The target was the ketosteroid isomerase-related protein from Blastochloris viridis.

Target sequence: MDRSDVTQIILEAYDSRWRGDLEAALACFHPEVRISSLGDPEVVPFAGRYNGLDGLKVYLDRLGAWAQPVGPTLQDLIVDGTRAVVRWTMPVRSGRATEPAKLQFIDVVSLDHDLIVAVDQFLDTAAAARLFQDGGEGGGTRAVA

Starting binder sequence: PSERFRLVKRGTAELAPLYFAAPPEKKRAAIEAIEAVAALRRRKELTDEQAQREIDRIIEELRERLAQ

Computed backbone of the complex, before any changes:
Amino acid sequence: MDRSDVTQIILEAYDSRWRGDLEAALACFHPEVRISSLGDPEVVPFAGRYNGLDGLKVYLDRLGAWAQPVGPTLQDLIVDGTRAVVRWTMPVRSGRATEPAKLQFIDVVSLDHDLIVAVDQFLDTAAAARLFQDGGEGGGTRAVA
Amino acid sequence: PSERFRLVKRGTAELAPLYFAAPPEKKRAAIEAIEAVAALRRRKELTDEQAQREIDRIIEELRERLAQ
């Protein structure tokens, strides 16, 4: 895979996720994909490890429960071989704010077989803990992340 | 995105439900079909029509294996 192919796969995967086209998003991932989102699940509701396309669906559903209709935006994309760093932000629901708060994510994405095989996600877990513990609750909105 | 990218994405999207429906012993065959379709992004020597025919063949072969 050259850098252009890697870039195109990643942009399509994230664009598909963010426009709510789950079938198109899943088509960019290897069936044995692993997702790791850093954090304590008691504090960050979508933190943990998820395996396979079923695990990816669970991860996307959990994260999407907190998303606002004004969806995520890409901030930066760095590609090196079959690895990439995706920096992006998501407006999130918060029970204490009239204006959406936002979280910033760094995803380390690995590709093999022309498919995404791993995502290792990092975020400001202190910010997330504040936003989710203060009464913010996902649900009612069907945004995706 | 290029036409080849769209064809491959549509092919892997069609294969995903077959992967979910496959019994445990046939999951590997579904994975191999998905990998084979995804690899067609790199087959620049093929026309897009040839790539689509190969995608169709891979999908049909998997359906036959799953029906056994």
């Amino acid at each position: 895979m050259d850098r252009s192919d890697v870039t195109q796969i990643i942009l399509e995967a994230y664009d598909s996720r963010w426009r709510g086209d789950l079938e198109a998003a899943l088509a960019c991932f290897h069936p044995e994909v692993r997702i790791s989102s850093l954090g304590d699940p008691e504090v960050v509701p979508f933190a943990g490890r998820y395996n396979g396309l079923d695990g990816l669906k669970v991860y996307l559903d959990r994260l999407g429960a907190w998303a606002q209709p004004v969806g995520p935006t890409l901030q930066d994309l760095i590609v090196d071989g079959t690895r990439a760093v995706v920096r992006w932000t998501m407006p999130v629901r918060s029970g204490r704010a009239t204006e959406p708060a936002k979280l910033q994510f760094i995803d380390v994405v690995s590709l093999d077989h022309d498919l995404i095989v791993a995502v290792d996600q990092f975020l400001d877990t202190a910010a997330a803990a504040r936003l989710f513990q203060d009464g913010g609750e996902g649900g009612g909105t069907r945004a995706v992340a | 995105p290029s036409e080849r990218f769209r064809l491959v994405k549509r092919g892997t999207a069609e294969l995903a439900p077959l992967y979910f429906a496959a019994p445990p012993e046939k999951k590997r065959a579904a994975i191999e079909a998905i990998e084979a379709v995804a690899a067609l992004r790199r087959r620049k020597e093929l026309t897009d029509e040839q790539a689509q025919r190969e995608i169709d063949r891979i999908i049909e072969e998997l359906r036959e294996r799953l029906a056994q």

The structures and the binding effects described here were all computed rather than measured, and any of them could be wrong.

The first variant carried R42A, a substitution in the binder's second helix. Arg42 had packed against the target's Met1 and Asp114, both in loops, and formed a salt bridge with Asp114. The variant was strongly disfavored by the calculation, so the starting design was kept. No reliable placement was obtained for Ala42. A likely reason is that alanine has neither the charge to pair with Asp114 nor the length to cover Met1.

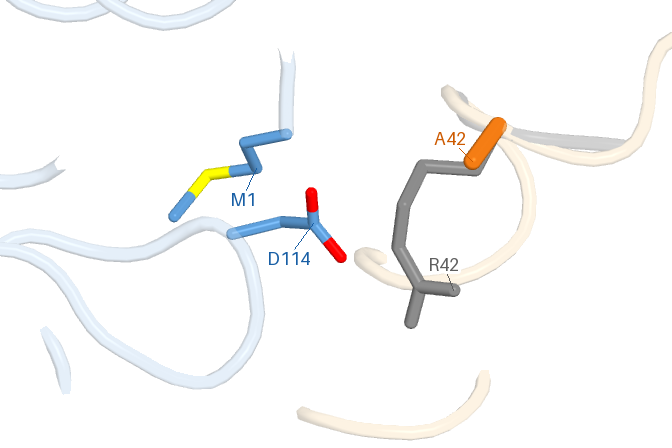
R42A, with the variant laid onto the earlier design's pose, near the target's Met1 and Asp114; the old side chain is gray, the new one orange and the target's residues blue. In every panel, a dashed line is a polar contact in that particular model; some don't hold up in repeat predictions, and the text doesn't count them.

The next variant combined S2G, in the binder's N-terminal loop, with R42Y. Ser2 had only grazed the target's Gln8, while Arg42 made the Met1 and Asp114 contacts already described. Predicted affinity fell, and the variant was set aside. The binder was modelled in a different pose, in which neither Gly2 nor Tyr42 held a lasting contact with the target. Tyrosine carries no positive charge to offer Asp114, which may have contributed, but the pair alone could not show which substitution mattered.

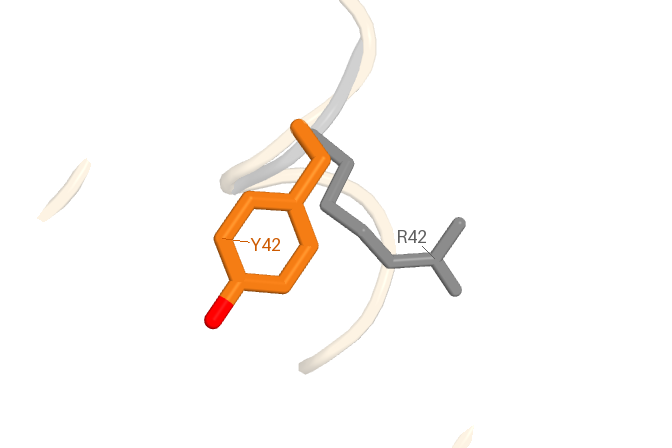
R42Y, with the old binder laid onto the new pose; no target residue lies close enough to be drawn.

Y19R changed a residue on the binder's first helix. Tyr19 had packed against the target's Pro31, in a loop, and Leu53, on a helix. The variant underperformed the best design so far in silico by a wide margin and was not carried forward. Arg19 could not be placed with confidence. The probable cause is that a charged side chain is a poor replacement for an aromatic ring against proline and leucine.

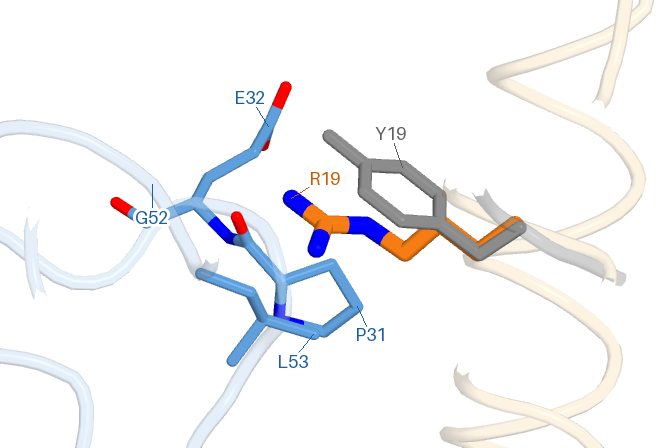
Y19R, with the variant laid onto the earlier design's pose, near the target's Pro31, Glu32, Gly52 and Leu53.

K9N and K44Y were then made together. On the first helix, Lys9 had packed against the target's Glu12 and formed a salt bridge with it, while sitting close to the like-charged Arg19 of the target. Lys44, in a loop after the second helix, had formed a salt bridge with the target's Asp5. The pair was predicted to weaken binding greatly, and the starting design remained the best. Neither new side chain had a dependable position. Both substitutions removed a positive charge facing an acidic residue, but the contacts did not show whether one or both losses were responsible.

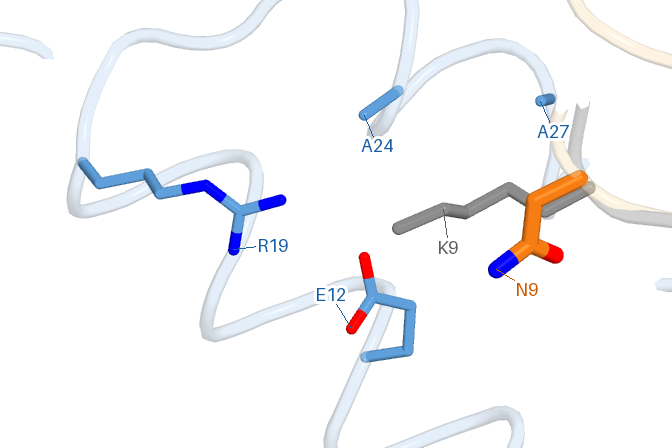
K9N, with the variant laid onto the earlier design's pose, near the target's Glu12, Arg19, Ala24 and Ala27.

R42Y was also tested alone, again replacing the arginine that paired with the target's Asp114 and packed on its Met1. Predicted affinity dropped sharply, and the variant was discarded. Tyr42 had no trustworthy placement. With Ser2 left intact, the result ties a large predicted loss to position 42 itself, probably because an uncharged aromatic ring cannot replace the salt bridge to Asp114.

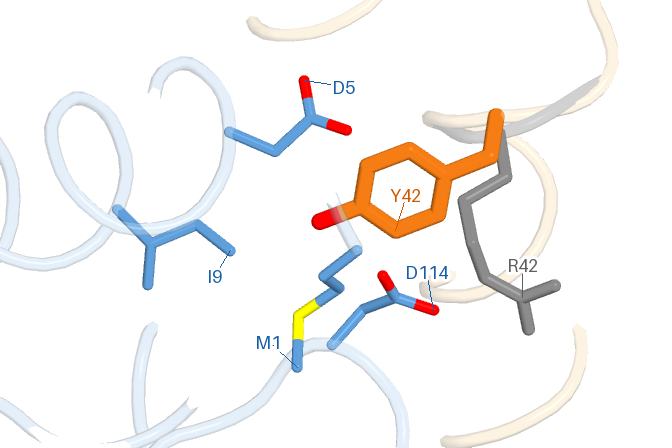
R42Y, with the variant laid onto the earlier design's pose, near the target's Met1, Asp5, Ile9 and Asp114.

R28Y affected the early part of the second helix, where Arg28 had formed a salt bridge with the target's Glu32, a loop residue. The calculation disfavored this variant heavily, and it was dropped. The model gave no firm position for Tyr28. Tyrosine has no positive charge with which to balance Glu32, the simplest explanation for the predicted loss.

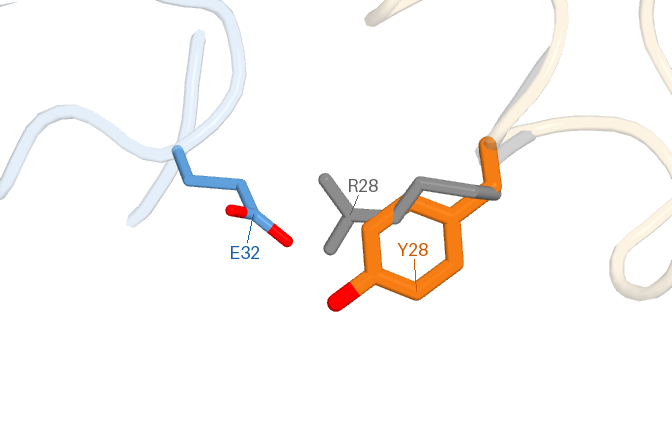
R28Y, with the variant laid onto the earlier design's pose, near the target's Glu32.

The following variant joined A13E on the first helix to E35N on the second. Ala13 had packed against the target's Glu23. Glu35 had hydrogen bonded to the target's His30 and packed on both His30 and His113. Together the substitutions were predicted to weaken binding by a large amount, leaving the best design so far unchanged. Neither new residue was confidently placed. Glu13 would bring a negative charge toward the already negative Glu23, a plausible source of repulsion, although the share due to Asn35 is unknown.

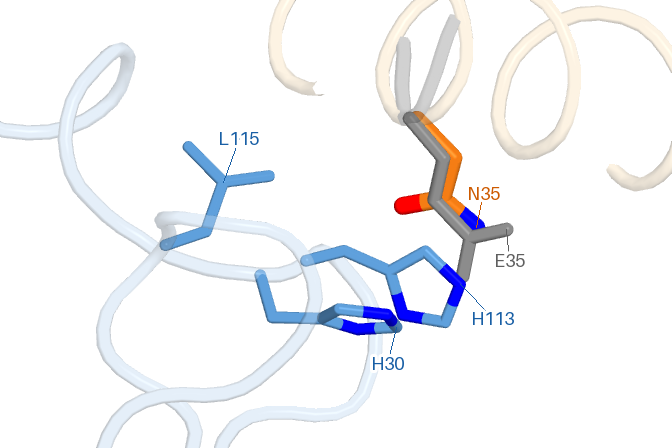
E35N, near the target's His30, His113 and Leu115.

F20E and E35L came next as a pair. Phe20, on the first helix, had packed against the target's Leu53, Asp54 and Lys57, and Glu35 still had its contacts with His30 and His113. The variant underperformed in silico, and the starting design was retained. Once more, the new side chains lacked a reliable pose. Leucine cannot replace the hydrogen bond to His30, which may explain part of the loss, but the effect of Glu20 could not be separated from it.

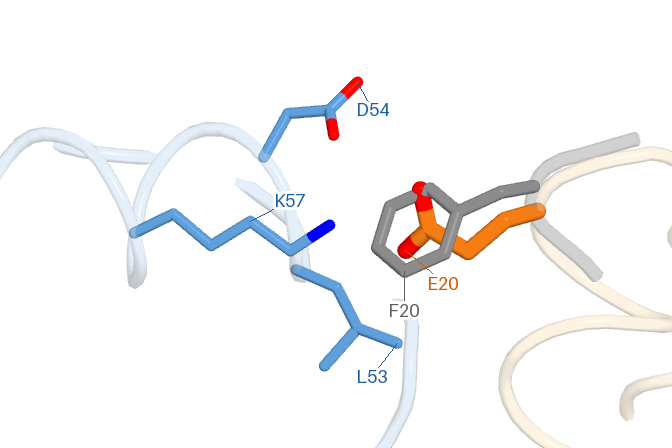
F20E, near the target's Leu53, Asp54 and Lys57.

A38V added a little bulk to the second helix, where Ala38 had packed on the target's Leu115, a strand residue. Predicted affinity fell steeply, and alanine was kept. Val38 had no settled placement. Because valine is nonpolar like alanine, its greater size is the likelier problem, which suggests little spare room at this point.

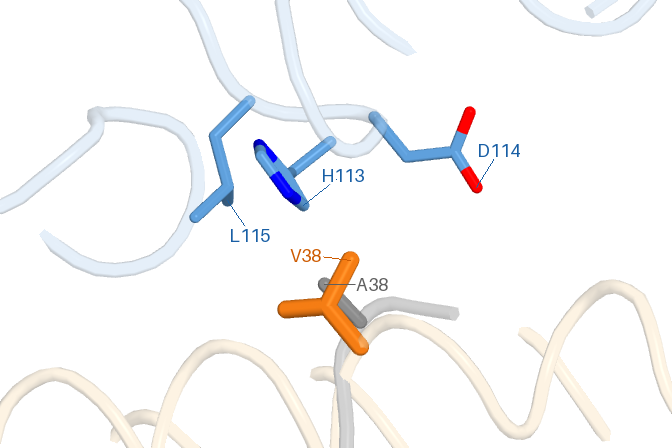
A38V, near the target's His113, Asp114 and Leu115.

P1M replaced the binder's first residue, a loop proline that had packed on the target's Gln8. The variant was favored by the calculation and became the best design so far. Met1 of the binder now packed on the target's Glu12 instead. The long, flexible methionine side chain may have reached a surface that proline could not.

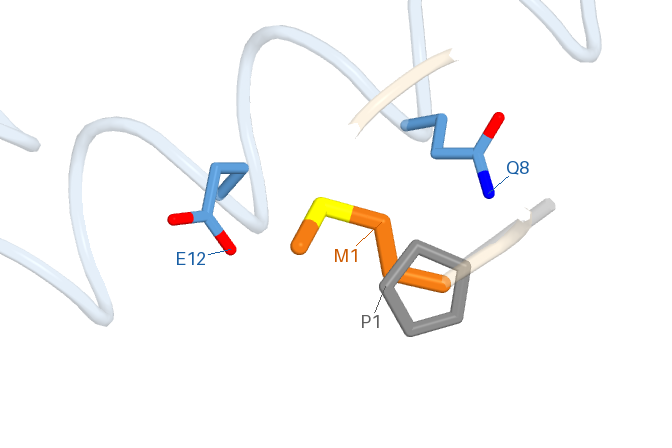
P1M, near the target's Gln8 and Glu12.

F5M and R42K were introduced together into this new best design. Phe5, on the first helix, packed on the target's Gln8 and Ile9. Arg42 packed on Met1 and Asp114 of the target and held the salt bridge with Asp114. The calculation placed this variant far below the best design so far, which was kept. Met5 still packed on Gln8 and Ile9, and Lys42 preserved the salt bridge with Asp114 but lost the packing on Met1. Elsewhere, the binder's Lys44 no longer paired with the target's Asp5. The loss of Phe5's aromatic ring may also have mattered; the pair does not reveal which change dominated.

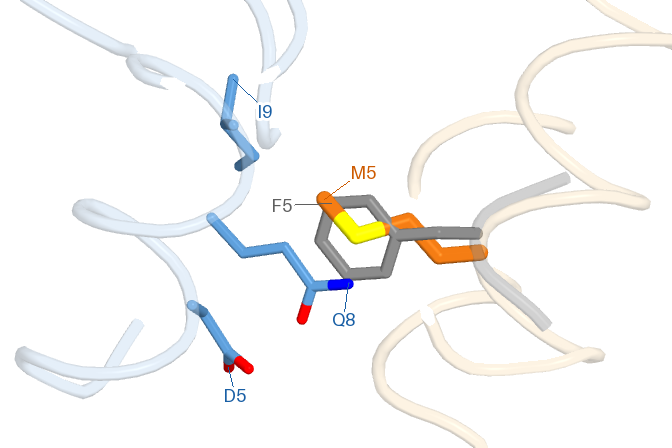
F5M, near the target's Asp5, Gln8 and Ile9.

K9L and E35R formed the next pair. Lys9 packed on and paired with the target's Glu12, near its Arg19, while Glu35 hydrogen bonded to His30 and packed on His30 and His113. The variant was predicted to weaken binding substantially and was not adopted. Leu9 kept the packing on Glu12. Arg35 formed a salt bridge with the target's Asp112 and a hydrogen bond to His113, but its contacts with His30 were gone. Leucine offers no polar partner to Glu12, a possible weakness, yet the new contacts at position 35 did not offset the overall loss.

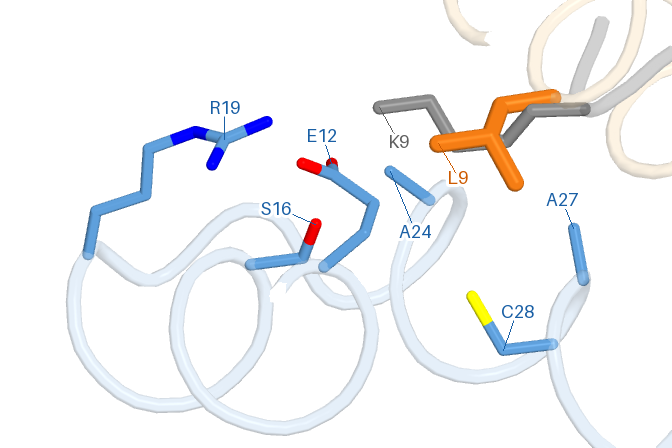
K9L, near the target's Glu12, Ser16, Arg19, Ala24, Ala27 and Cys28.

A38M and R41N lay close together on the second helix. Ala38 packed on the target's Asp114 and Leu115, while the side chain of Arg41 hydrogen bonded to the backbone of Asp114 and packed on Ile9. This variant was strongly disfavored in silico, so both original residues stayed. Neither Met38 nor Asn41 was placed with confidence. Methionine is much larger than alanine, and asparagine is shorter than arginine; either difference could have contributed.

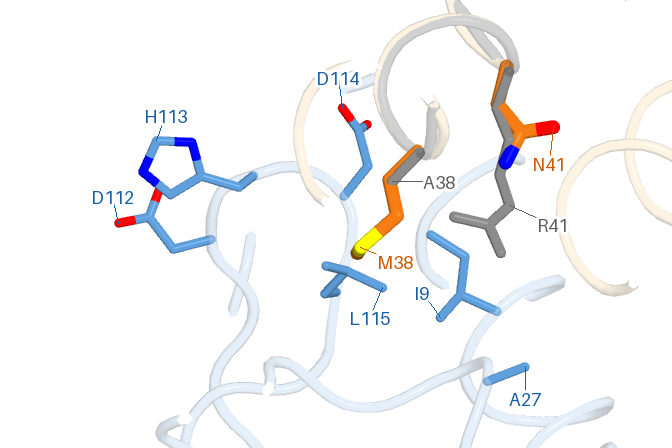
A38M and R41N, with the variant laid onto the earlier design's pose, near the target's Ile9, Ala27, Asp112, His113, Asp114 and Leu115.

K9Q and F20E were combined on the first helix. Lys9 had its salt bridge with the target's Glu12 and its unfavorable proximity to Arg19; Phe20 packed on Leu53, Asp54 and Lys57. The pair outperformed the best design so far by a large margin in silico and replaced it. The side chain of Gln9 hydrogen bonded to the backbone of the target's Ala24. Glu20 formed a salt bridge with Lys57, though it also sat near the like-charged Asp54. Removing the positive charge near Arg19 may have helped, but credit could not be divided between the substitutions.

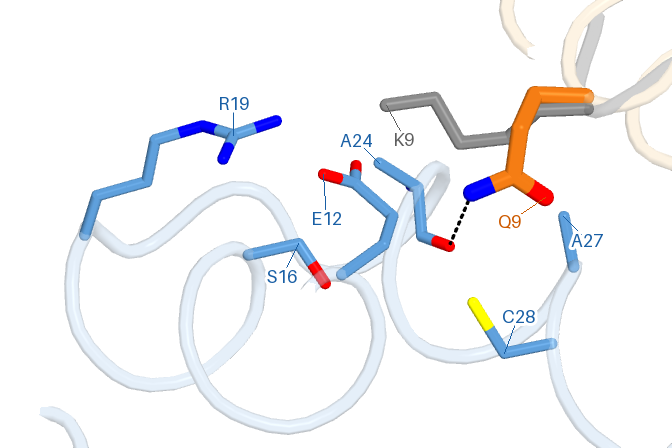
K9Q, near the target's Glu12, Ser16, Arg19, Ala24, Ala27 and Cys28.

I31L and E35H were made in that design's second helix. Ile31 packed on the target's Pro31 and Glu32, and Glu35 hydrogen bonded to His30 while packing on His30 and His113. Predicted affinity was essentially unchanged, and the existing best design was retained. Leu31 packed on His30 and Pro31, while His35 kept the hydrogen bond to His30 and the packing on His113. Elsewhere in the binder, Tyr19 gained a hydrogen bond to Glu32 and Arg42 gained packing on Asp5, whereas Ala38 lost its packing on Asp114. Leucine is nonpolar like isoleucine, and histidine can hydrogen bond as glutamate can, which may be why the pair was tolerated.

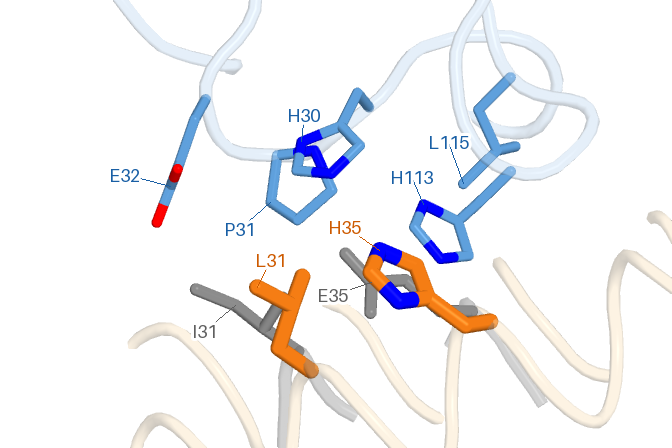
I31L and E35H, near the target's His30, Pro31, Glu32, His113 and Leu115.

A39H altered a second-helix residue that had only brushed the target's Asp114. The variant was predicted to bind much more weakly and was rejected. The binder shifted to another pose, and His39 kept no stable contact with the target. The much larger histidine probably did not fit where alanine had been.

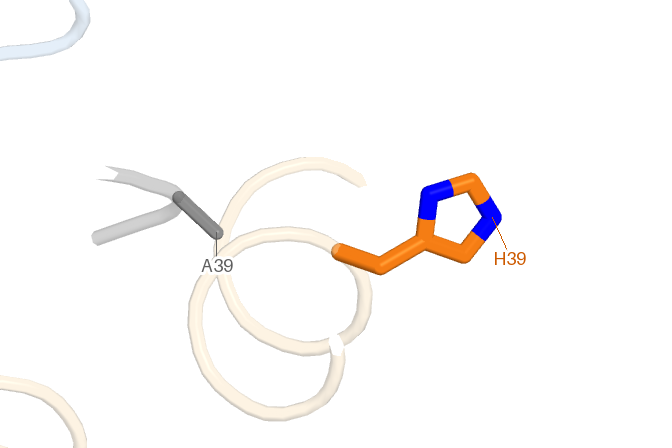
A39H, with the old binder laid onto the new pose; no target residue lies close enough to be drawn.

T12I and P17R were then introduced together on the first helix. The side chain of Thr12 hydrogen bonded to the backbone of the target's Ala27, while Pro17 had no lasting contact. The calculation favored the variant, which became the best design so far. Ile12 exchanged the hydrogen bond for packing on Ala27, and Arg17 formed a salt bridge with the target's Glu23. The binder's Gln9 also gained a side-chain hydrogen bond to the backbone of Ala27. Opposite charges at Arg17 and Glu23 offer a reasonable explanation, but the contribution of Ile12 was not isolated.

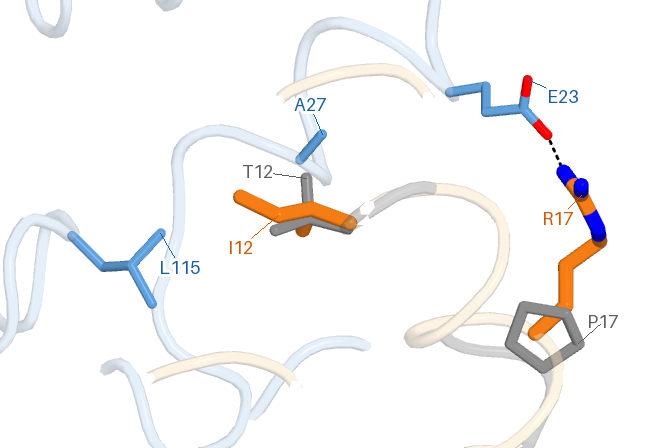
T12I and P17R, near the target's Glu23, Ala27 and Leu115.

M1P and E20F restored two of the starting residues in the new best design. The binder's Met1 packed on the target's Glu12, while Glu20 paired with Lys57 and lay near Asp54. No clear change in binding was predicted, and the best design so far stayed in place. Pro1 made only slight contact with Gln8, but Phe20 packed on Leu26, Leu53 and Lys57. The nonpolar packing may have made up for the lost salt bridge, so either side chain appears workable at position 20 in this setting.

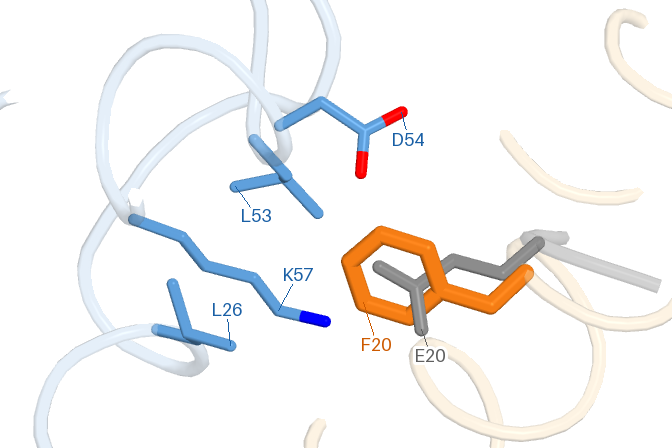
E20F, near the target's Leu26, Leu53, Asp54 and Lys57.

A16I enlarged a first-helix residue that had little more than touched the target's Leu53. The variant performed on a par with the best design so far in silico and did not displace it. Ile16 packed on both Leu26 and Leu53. The extra nonpolar contact was compatible with the interface but brought no clear predicted benefit, and the contacts do not explain why.

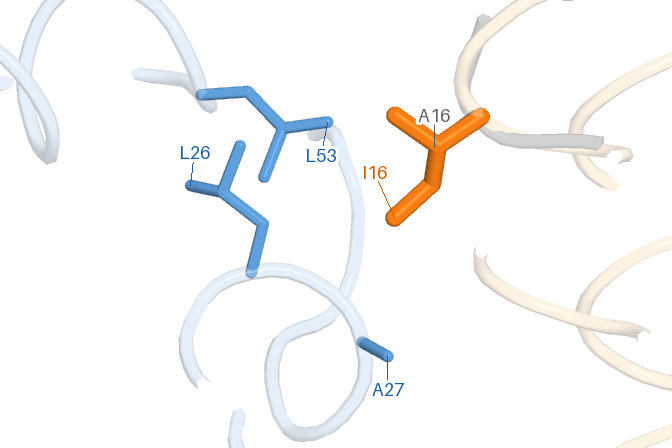
A16I, near the target's Leu26, Ala27 and Leu53.

The best design overall was the variant that added T12I and P17R to P1M, K9Q and F20E. It was predicted to bind far better than the starting design.

Final binder sequence: MSERFRLVQRGIAELARLYEAAPPEKKRAAIEAIEAVAALRRRKELTDEQAQREIDRIIEELRERLAQ

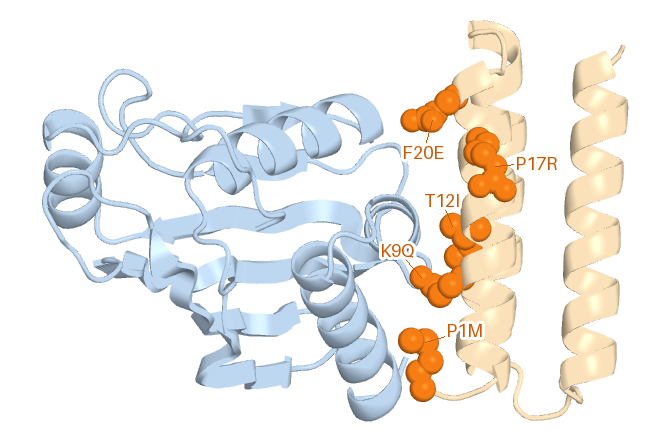
The whole final complex, with the target in pale blue, the binder in pale orange and the side chains that differ from the start shown as orange spheres.

For this target, the predictions favor a binder whose two helices match a mixture of charged and nonpolar surfaces. Position 42 stands out most clearly: arginine pairs with the target's Asp114 and covers its Met1. Alanine and tyrosine were each disfavored there, and lysine fared badly alongside F5M despite keeping the salt bridge. Arg28 was also favored over tyrosine in the starting design, although its pairing with Glu32 was no longer part of the final predicted interface.

Position 19 favors an aromatic side chain against Pro31 and Leu53, where arginine was a poor substitute. Nonpolar residues at positions 31 and 34 support the same region, and leucine appeared acceptable at 31. Positions 38 and 39 favor small alanines; bulk is best avoided there, as valine at 38 and histidine at 39 each carried a large predicted penalty.

Position 35 appears to need a side chain that can hydrogen bond to His30. Glutamate and histidine were compatible with good predictions, whereas asparagine, leucine and arginine appeared only in weaker pairs. At position 9, glutamine accompanied a large predicted gain, while asparagine and leucine accompanied losses, but each was tested with another substitution.

Isoleucine at 12 and arginine at 17 are a promising pair against Ala27 and Glu23, although their separate effects are unknown. Adding negative charge at position 13, near Glu23, is a reasonable thing to avoid, with the same caution about paired changes. Positions 16 and 20 look more permissive: alanine or isoleucine was tolerated at 16, and glutamate or phenylalanine at 20. Methionine at position 1 helped the starting design, but its value in the final one is less certain.